Biochemist: A loop tyrosine stands out among the acidic residues of this site on an XRE family transcriptional regulator from Bacillota.

The target is: MTDKLFNHLWLNALEQPNLDLYIGEYGYPDWFDEISRDAGEVVNTLTKIHRVAHMDIREIIGLVGTQPQFAEKFCIPVRTVEGWCSGGRTCADYLRLLFARQLGLI

The starting nanobody is: QVQLVETGGGLVQAGGSLRLSCATSGFSFGYYFMGWYRQAPGKERELVASINIGGNIYYADSVKGRFTISRDNAKNTISLEMNSLKPDDTAVYYCNIVTTENPGKNNWGQGTQVTVSS

In silico complex, binder last:
């Protein structure tokens, strides 16, 4: 999948809270071959993108372990990770994406 | 369990027509994707036509204007009407569904042979 297609799918996933509507709009076959010729793989890919787009940062952190463990893994100040979990600091969408990519979620 | 049964294949002269049907059952909620694939000997399986959950219809360039996909929700069938058939359309045609219940899984029929003689 090209970076251009991925960015399009990601940005639109952020704006569409309903998974079925997202898949119906963006699972259109015009770019099937750029993702896969396999319909199950295309649907699975779109489902993963949509899931990560709507995951809270606390869910992503929990996949690694404790707040200090996440902070150590990503070389981030623990106060920053604590702020994300308390709601005192907003984690940007692009950071959630980068963490998800590094963890193999996407 | 999702079950798909294709019918309507056969031998036809070039320029002729066939109508394939796929009877579907065993799912409760719906589908993200319903389509027809085909595979000729020694070639990769290719998507021929599809309908997604949003109602968007796709045709491969090689069949556009000649083939028509349709669905009948009351009968739980999807169909492929094939007109102006060419020898290059010779393949095994497979019905495929991806259900909302198991969105990462393809469900395939057994296939039906279409042979177009010149």
């Amino acid at each position: 999948m090209t970076d251009k297609l991925f960015n399009h799918l990601w940005l639109n996933a952020l704006e569409q809270p309903n998974l079925d509507l997202y898949i119906g709009e963006y699972g259109y076959p015009d770019w099937f071959d750029e993702i896969s010729r396999d319909a199950g793989e295309v649907v699975n890919t779109l489902t993963k993108i949509h899931r990560v787009a709507h995951m809270d940062i606390r869910e992503i952190i929990g996949l690694v372990g404790t707040q200090p463990q996440f902070a150590e893994k990503f070389c981030i100040p623990v106060r920053t990770v604590e702020g994300w979990c308390s709601g005192g600091r907003t984690c940007a969408d692009y950071l959630r994406l980068l963490f998800a990519r590094q963890l193999g979620l996407i | 369990q999702v079950q798909l049964v294709e019918t309507g294949g056969g031998l036809v002269q070039a320029g002729g027509s066939l109508r394939l049907s796929c009877a579907t059952s065993g799912f409760s909620f719906g589908y993200y994707f319903m389509g027809w694939y085909r595979q000729a000997p020694g070639k990769e399986r290719e998507l021929v036509a599809s309908i997604n959950i949003g109602g968007n219809i796709y045709y491969a360039d090689s069949v556009k204007g000649r083939f028509t996909i349709s669905r009948d929700n009351a009968k739980n069938t999807i169909s492929l009407e094939m007109n102006s058939l060419k020898p290059d359309d010779t393949a095994v045609y497979y019905c495929n569904i991806v259900t909302t219940e198991n969105p990462g899984k393809n469900n395939w029929g057994q296939g039906t042979q279409v042979t177009v003689s010149s």

Structural biologist: Structures and binding outcomes here are all computed, never measured. Numbering runs sequentially along each chain, not by an antibody scheme. Each trial changes the parent, meaning the best design so far.

Biochemist: True or false: N56R, in CDR2, leaves predicted binding about equal to the parent's?

Structural biologist: False; it improves, and this becomes the parent. Arginine keeps asparagine's hydrogen bond to the target's Gly24 backbone, adding a backbone hydrogen bond and salt bridge with Glu25. Its length and charge plausibly suit this acidic patch.

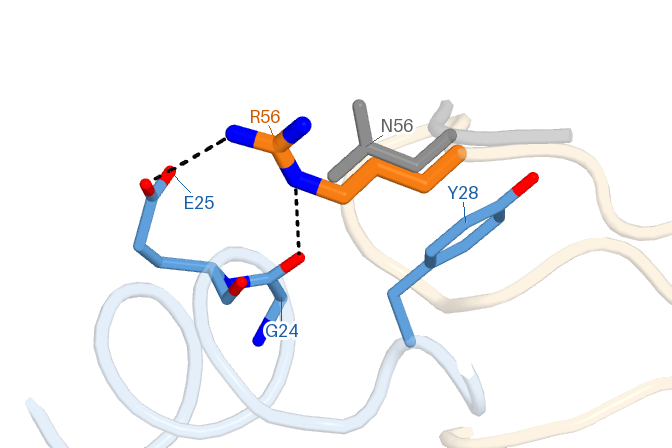
N56R beside target Gly24 and Glu25, with the old side chain gray, the new orange and target residues blue. In every panel, a dashed line is a polar contact in that particular model; a bond that most other predictions lack is treated as absent in the text.

Biochemist: Does S50Y, in CDR2, compromise binding?

Structural biologist: Yes, in the prediction. Serine has no steady contact; tyrosine only grazes target Tyr28, Pro29 and Phe32, while binder Arg56 loses its bond to target Gly24. The bulk may disturb the fit.

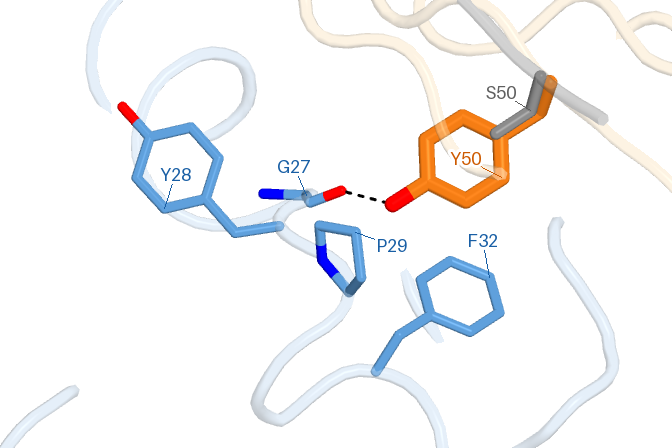
S50Y near target Tyr28, Pro29 and Phe32.

Biochemist: Is Y32L, in CDR1, expected to enhance or reduce affinity?

Structural biologist: To reduce it greatly. Tyrosine hydrogen-bonds to target Asp20 and rests against it, Ile23 and Val43. Leucine yields no reliable pose, suggesting that the ring matters.

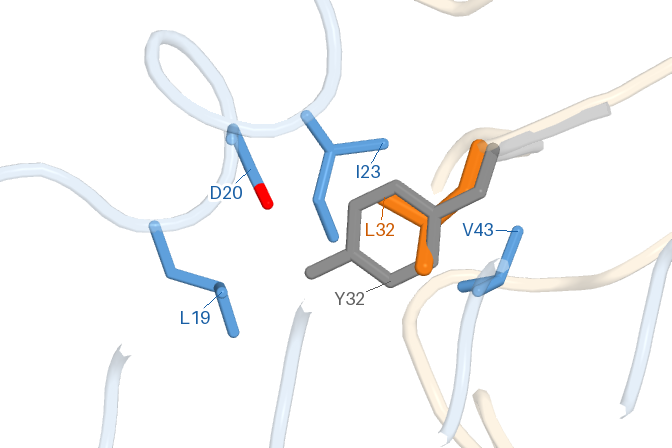
Y32L near target Asp20, Ile23 and Val43.

Biochemist: How would binding shift with I53P+G54H+R56Q, all in CDR2?

Structural biologist: It would likely weaken sharply. The parent's Ile53 lies against target Asp20 and Ile23, its Gly54 brushes Gly24, and its Arg56 pairs with Glu25. The variant cannot be placed confidently, and no single change can be blamed.

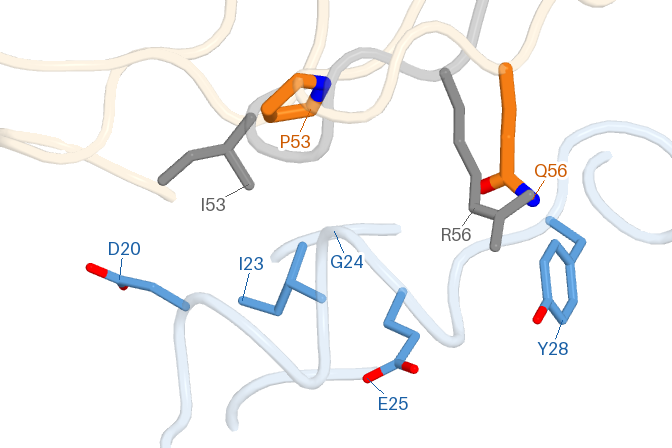
R56Q and I53P near target Asp20, Ile23 and Glu25.

Biochemist: Y58M, in CDR2, binds about as well as the parent. True or false?

Structural biologist: False; predicted binding is worse. Tyrosine covers target Tyr28 and Pro29, methionine only Tyr28. Binder Arg56 also loses its bond to target Gly24, and a new salt bridge from framework Glu44 to target Arg37 apparently cannot compensate.

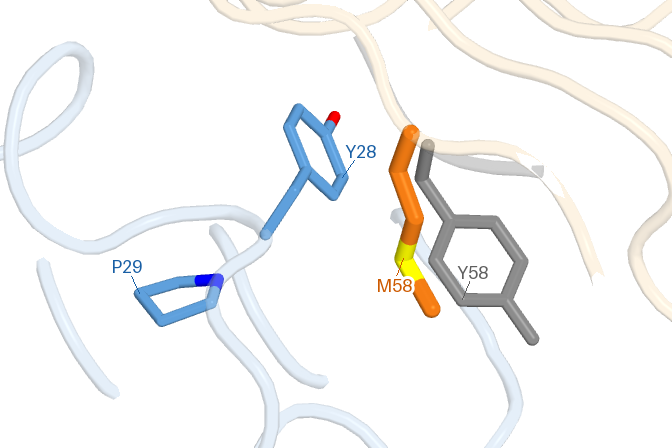
Y58M beside target Tyr28 and Pro29.

Biochemist: Does Y58H compromise binding?

Structural biologist: No, it's a predicted improvement, and we carry it forward. Histidine also keeps target Tyr28 and loses Pro29. Elsewhere, binder Phe33 gains contact with target Phe32, while binder Glu44 and the Arg45 backbone engage target Arg37. A smaller ring may let the nanobody settle better.

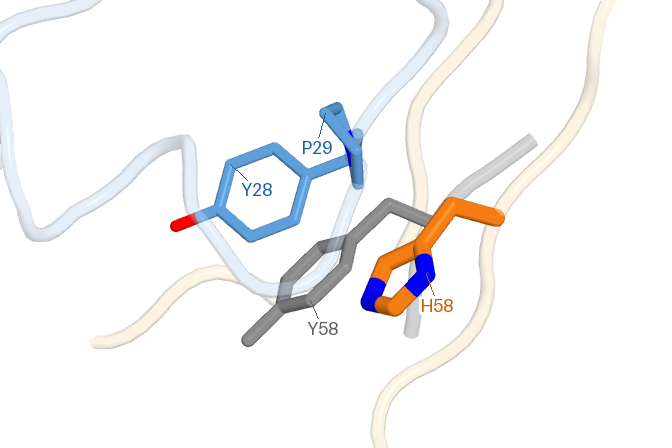
Y58H beside target Tyr28 and Pro29.

Biochemist: Should we expect I53H+R56Y+H58Y to enhance or reduce affinity?

Structural biologist: Expect a large reduction. No dependable pose replaces the parent's contacts with target Asp20, Ile23, Glu25, Gly27 and Tyr28, so the cause stays unresolved.

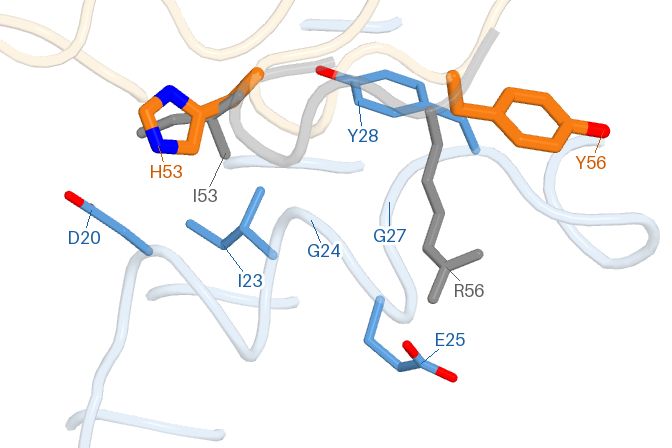
R56Y and I53H near target Ile23, Glu25 and Gly27.

Biochemist: How would binding shift with Y32F+M34S+N106D, spanning CDR1 and CDR3?

Structural biologist: It is predicted to strengthen, giving a new parent. Binder Phe32 loses tyrosine's hydrogen bond to target Asp20 but extends its packing to Leu19. Neither residue at 34 makes steady contact. Asp106 trades asparagine's bond to target Asp38 for one to the Ala39 backbone, keeping Gly40. Backbone amides can suit a carboxylate, though Asp38's like charge is close. Credit belongs to the combination.

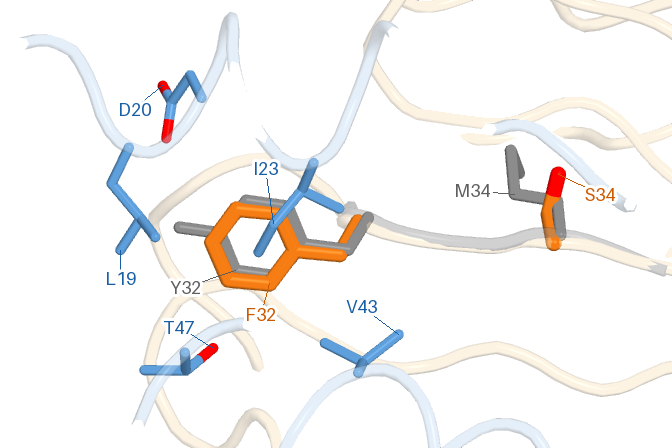
Y32F and M34S with target Leu19, Asp20, Ile23 and Val43.

Biochemist: True or false: D106H and the parent bind about equally?

Structural biologist: False; modelled binding is far worse. Aspartate holds the backbone of target Ala39 and Gly40, whereas histidine gives no trustworthy pose, perhaps because its ring cannot reproduce those bonds.

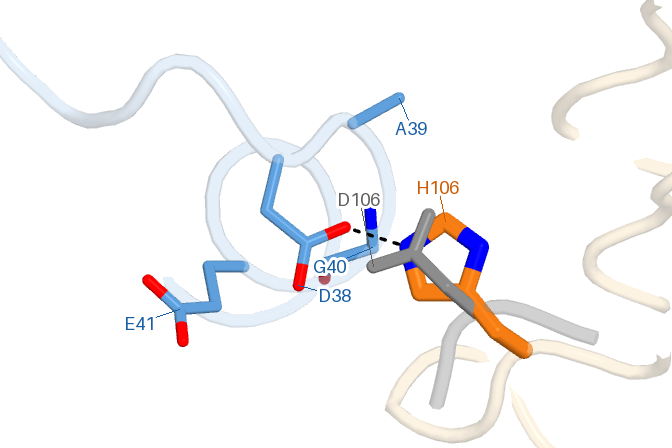
D106H near target Asp38, Ala39 and Gly40.

Biochemist: Does R56I compromise binding?

Structural biologist: No, it roughly matches in prediction, so the parent stays. Isoleucine loses the bond to target Glu25's backbone but still lies against Glu25 and Gly27. Arginine shows no salt bridge in this parent, so packing may suffice.

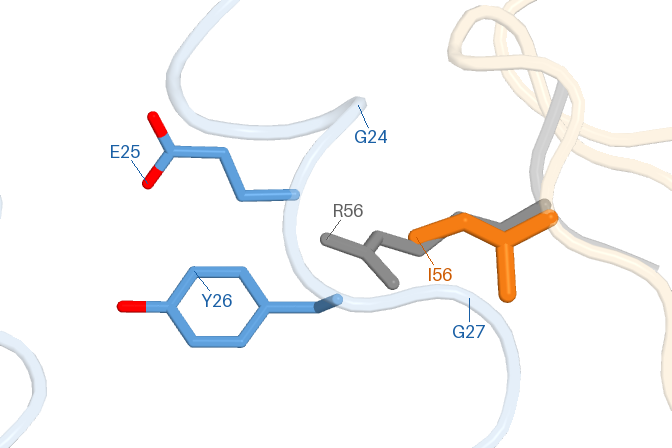
R56I beside target Glu25 and Gly27.

Biochemist: Is D106L expected to enhance or reduce affinity?

Structural biologist: To reduce it severely. Leucine touches target Asp38 and Gly40 but forfeits aspartate's backbone bonds. Binder Arg45 and Asn52 also lose bonds to target Arg37 and Ile23. Hydrogen bonding seems to matter more here than relieving charge repulsion.

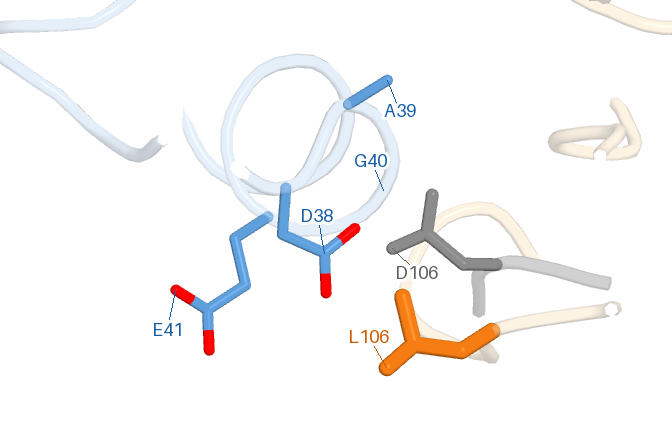
D106L near target Asp38, Ala39 and Gly40.

Biochemist: How would binding shift if the binder took on F32L?

Structural biologist: It would likely weaken drastically. Phenylalanine spans target Leu19, Asp20, Ile23 and Val43; leucine again leaves the pose uncertain. Hydrophobicity alone appears insufficient.

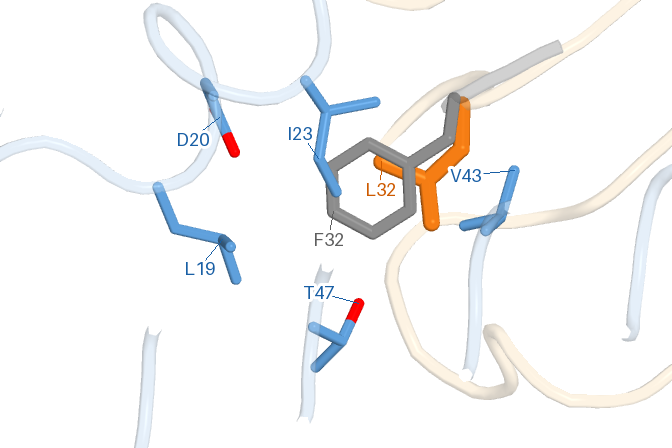
F32L laid onto the parent's pose, near target Leu19, Ile23 and Val43.

Biochemist: F32Y+R56N+D106N binds about as well as the parent. True or false?

Structural biologist: False; computed binding is far worse. These reversions restore hydrogen bonds to target Asp20, Gly24 and Asp38, but surrender contacts with Leu19, Glu25, Gly27 and Ala39. Bonds to target Arg37 and Ile23 also disappear elsewhere. Each change's share is unknown.

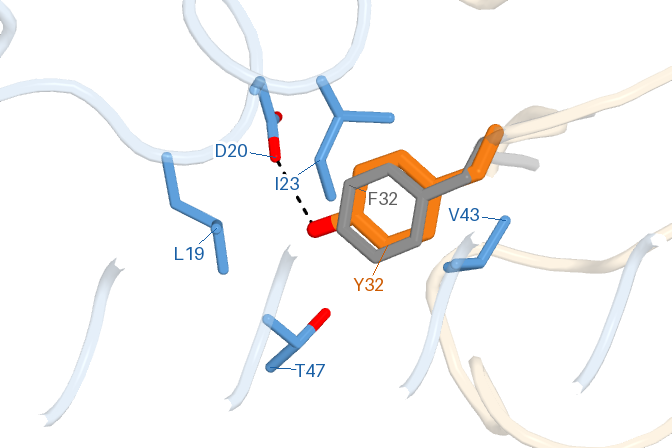
F32Y near target Leu19, Asp20 and Ile23.

Biochemist: Does F32Y+I53R+D106T compromise binding?

Structural biologist: Yes, as modelled. Tyrosine bonds to target Asp20 but leaves Leu19; arginine forms a salt bridge with Asp20 but leaves Ile23; threonine bonds to Asp38 and Gly40 but leaves Ala39. Binder Asn52 loses its bond to target Ile23 too. The new polar contacts apparently don't repay the losses.

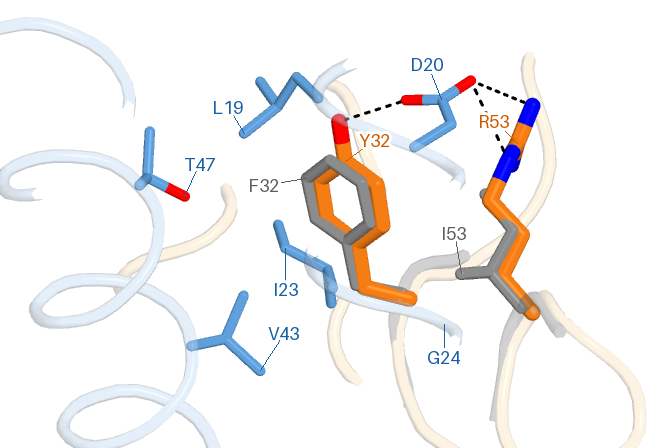
F32Y and I53R near target Leu19, Asp20 and Ile23.

Biochemist: Would you expect H58L to enhance or reduce affinity?

Structural biologist: I'd expect a steep reduction. Histidine leans on target Tyr28, while leucine gives no convincing placement. A flat ring may fit better than a branched chain.

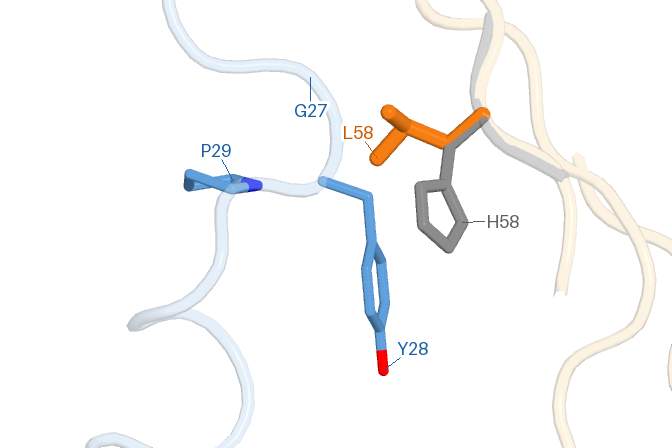
H58L laid onto the parent's pose, beside target Tyr28 and Pro29.

Biochemist: How would binding shift with I53H alone?

Structural biologist: It is predicted to weaken greatly. Histidine keeps contact with target Ile23 and swaps packing against Asp20 for a bond to its backbone. Neighbouring binder Asn52 loses its bond to target Ile23 and its packing against Gly24, suggesting that the loop sits less snugly.

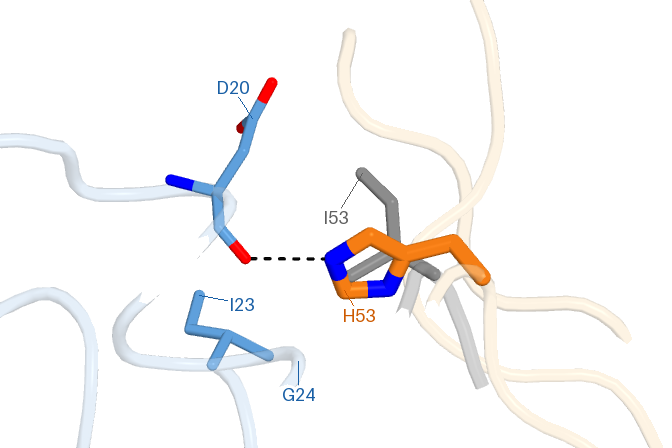
I53H near target Asp20, Ile23 and Gly24.

Biochemist: True or false: S50I and the parent bind about equally?

Structural biologist: False; the prediction is far worse. Serine just skims target Tyr28, and isoleucine yields no reliable pose. As with tyrosine, there may be too little room.

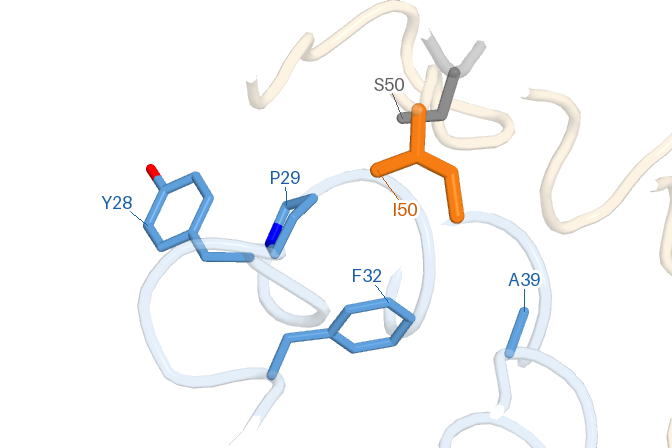
S50I near target Tyr28, Pro29 and Phe32.

Biochemist: Does H58V compromise binding?

Structural biologist: Yes, heavily, by prediction. Histidine's contact with target Tyr28 gives way to an uncertain pose. Like leucine, valine may be a poor substitute for the ring.

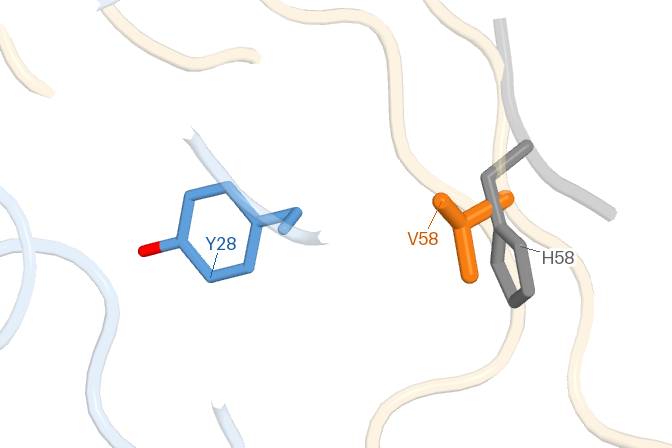
H58V beside target Tyr28.

Biochemist: Which design is best overall?

Structural biologist: Y32F+M34S+N56R+Y58H+N106D, predicted to bind far better than the start, with moderate confidence in its interface.

Its sequence is: QVQLVETGGGLVQAGGSLRLSCATSGFSFGYFFSGWYRQAPGKERELVASINIGGRIHYADSVKGRFTISRDNAKNTISLEMNSLKPDDTAVYYCNIVTTENPGKDNWGQGTQVTVSS

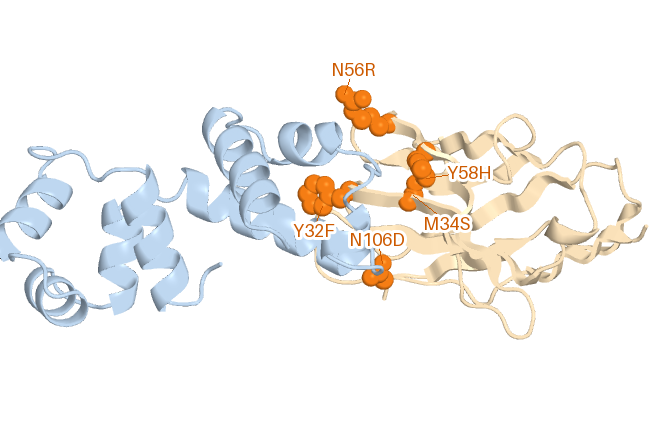
The final complex, with the target pale blue, the binder pale orange and side chains differing from the start as orange spheres.

Biochemist: What does this target want from a binder?

Structural biologist: The predictions favor an aromatic ring at binder position 32, with Ile53 alongside, covering the helical patch around target Ile23. They favor histidine at 58 against target Tyr28, and aspartate at 106 bonding to the target's Ala39 and Gly40 backbone. Position 56, against target Glu25 and Gly27, accepts arginine or isoleucine. Binder Phe33, Leu47 and Val98 add packing, Asn52 bonds to target backbone, and Glu44 and Arg45 pair with target Arg37 and Asp38.

On the binder, the predictions argue against leucine at 32, bulk at 50, histidine at 53, methionine or branched chains at 58, and histidine or leucine at 106.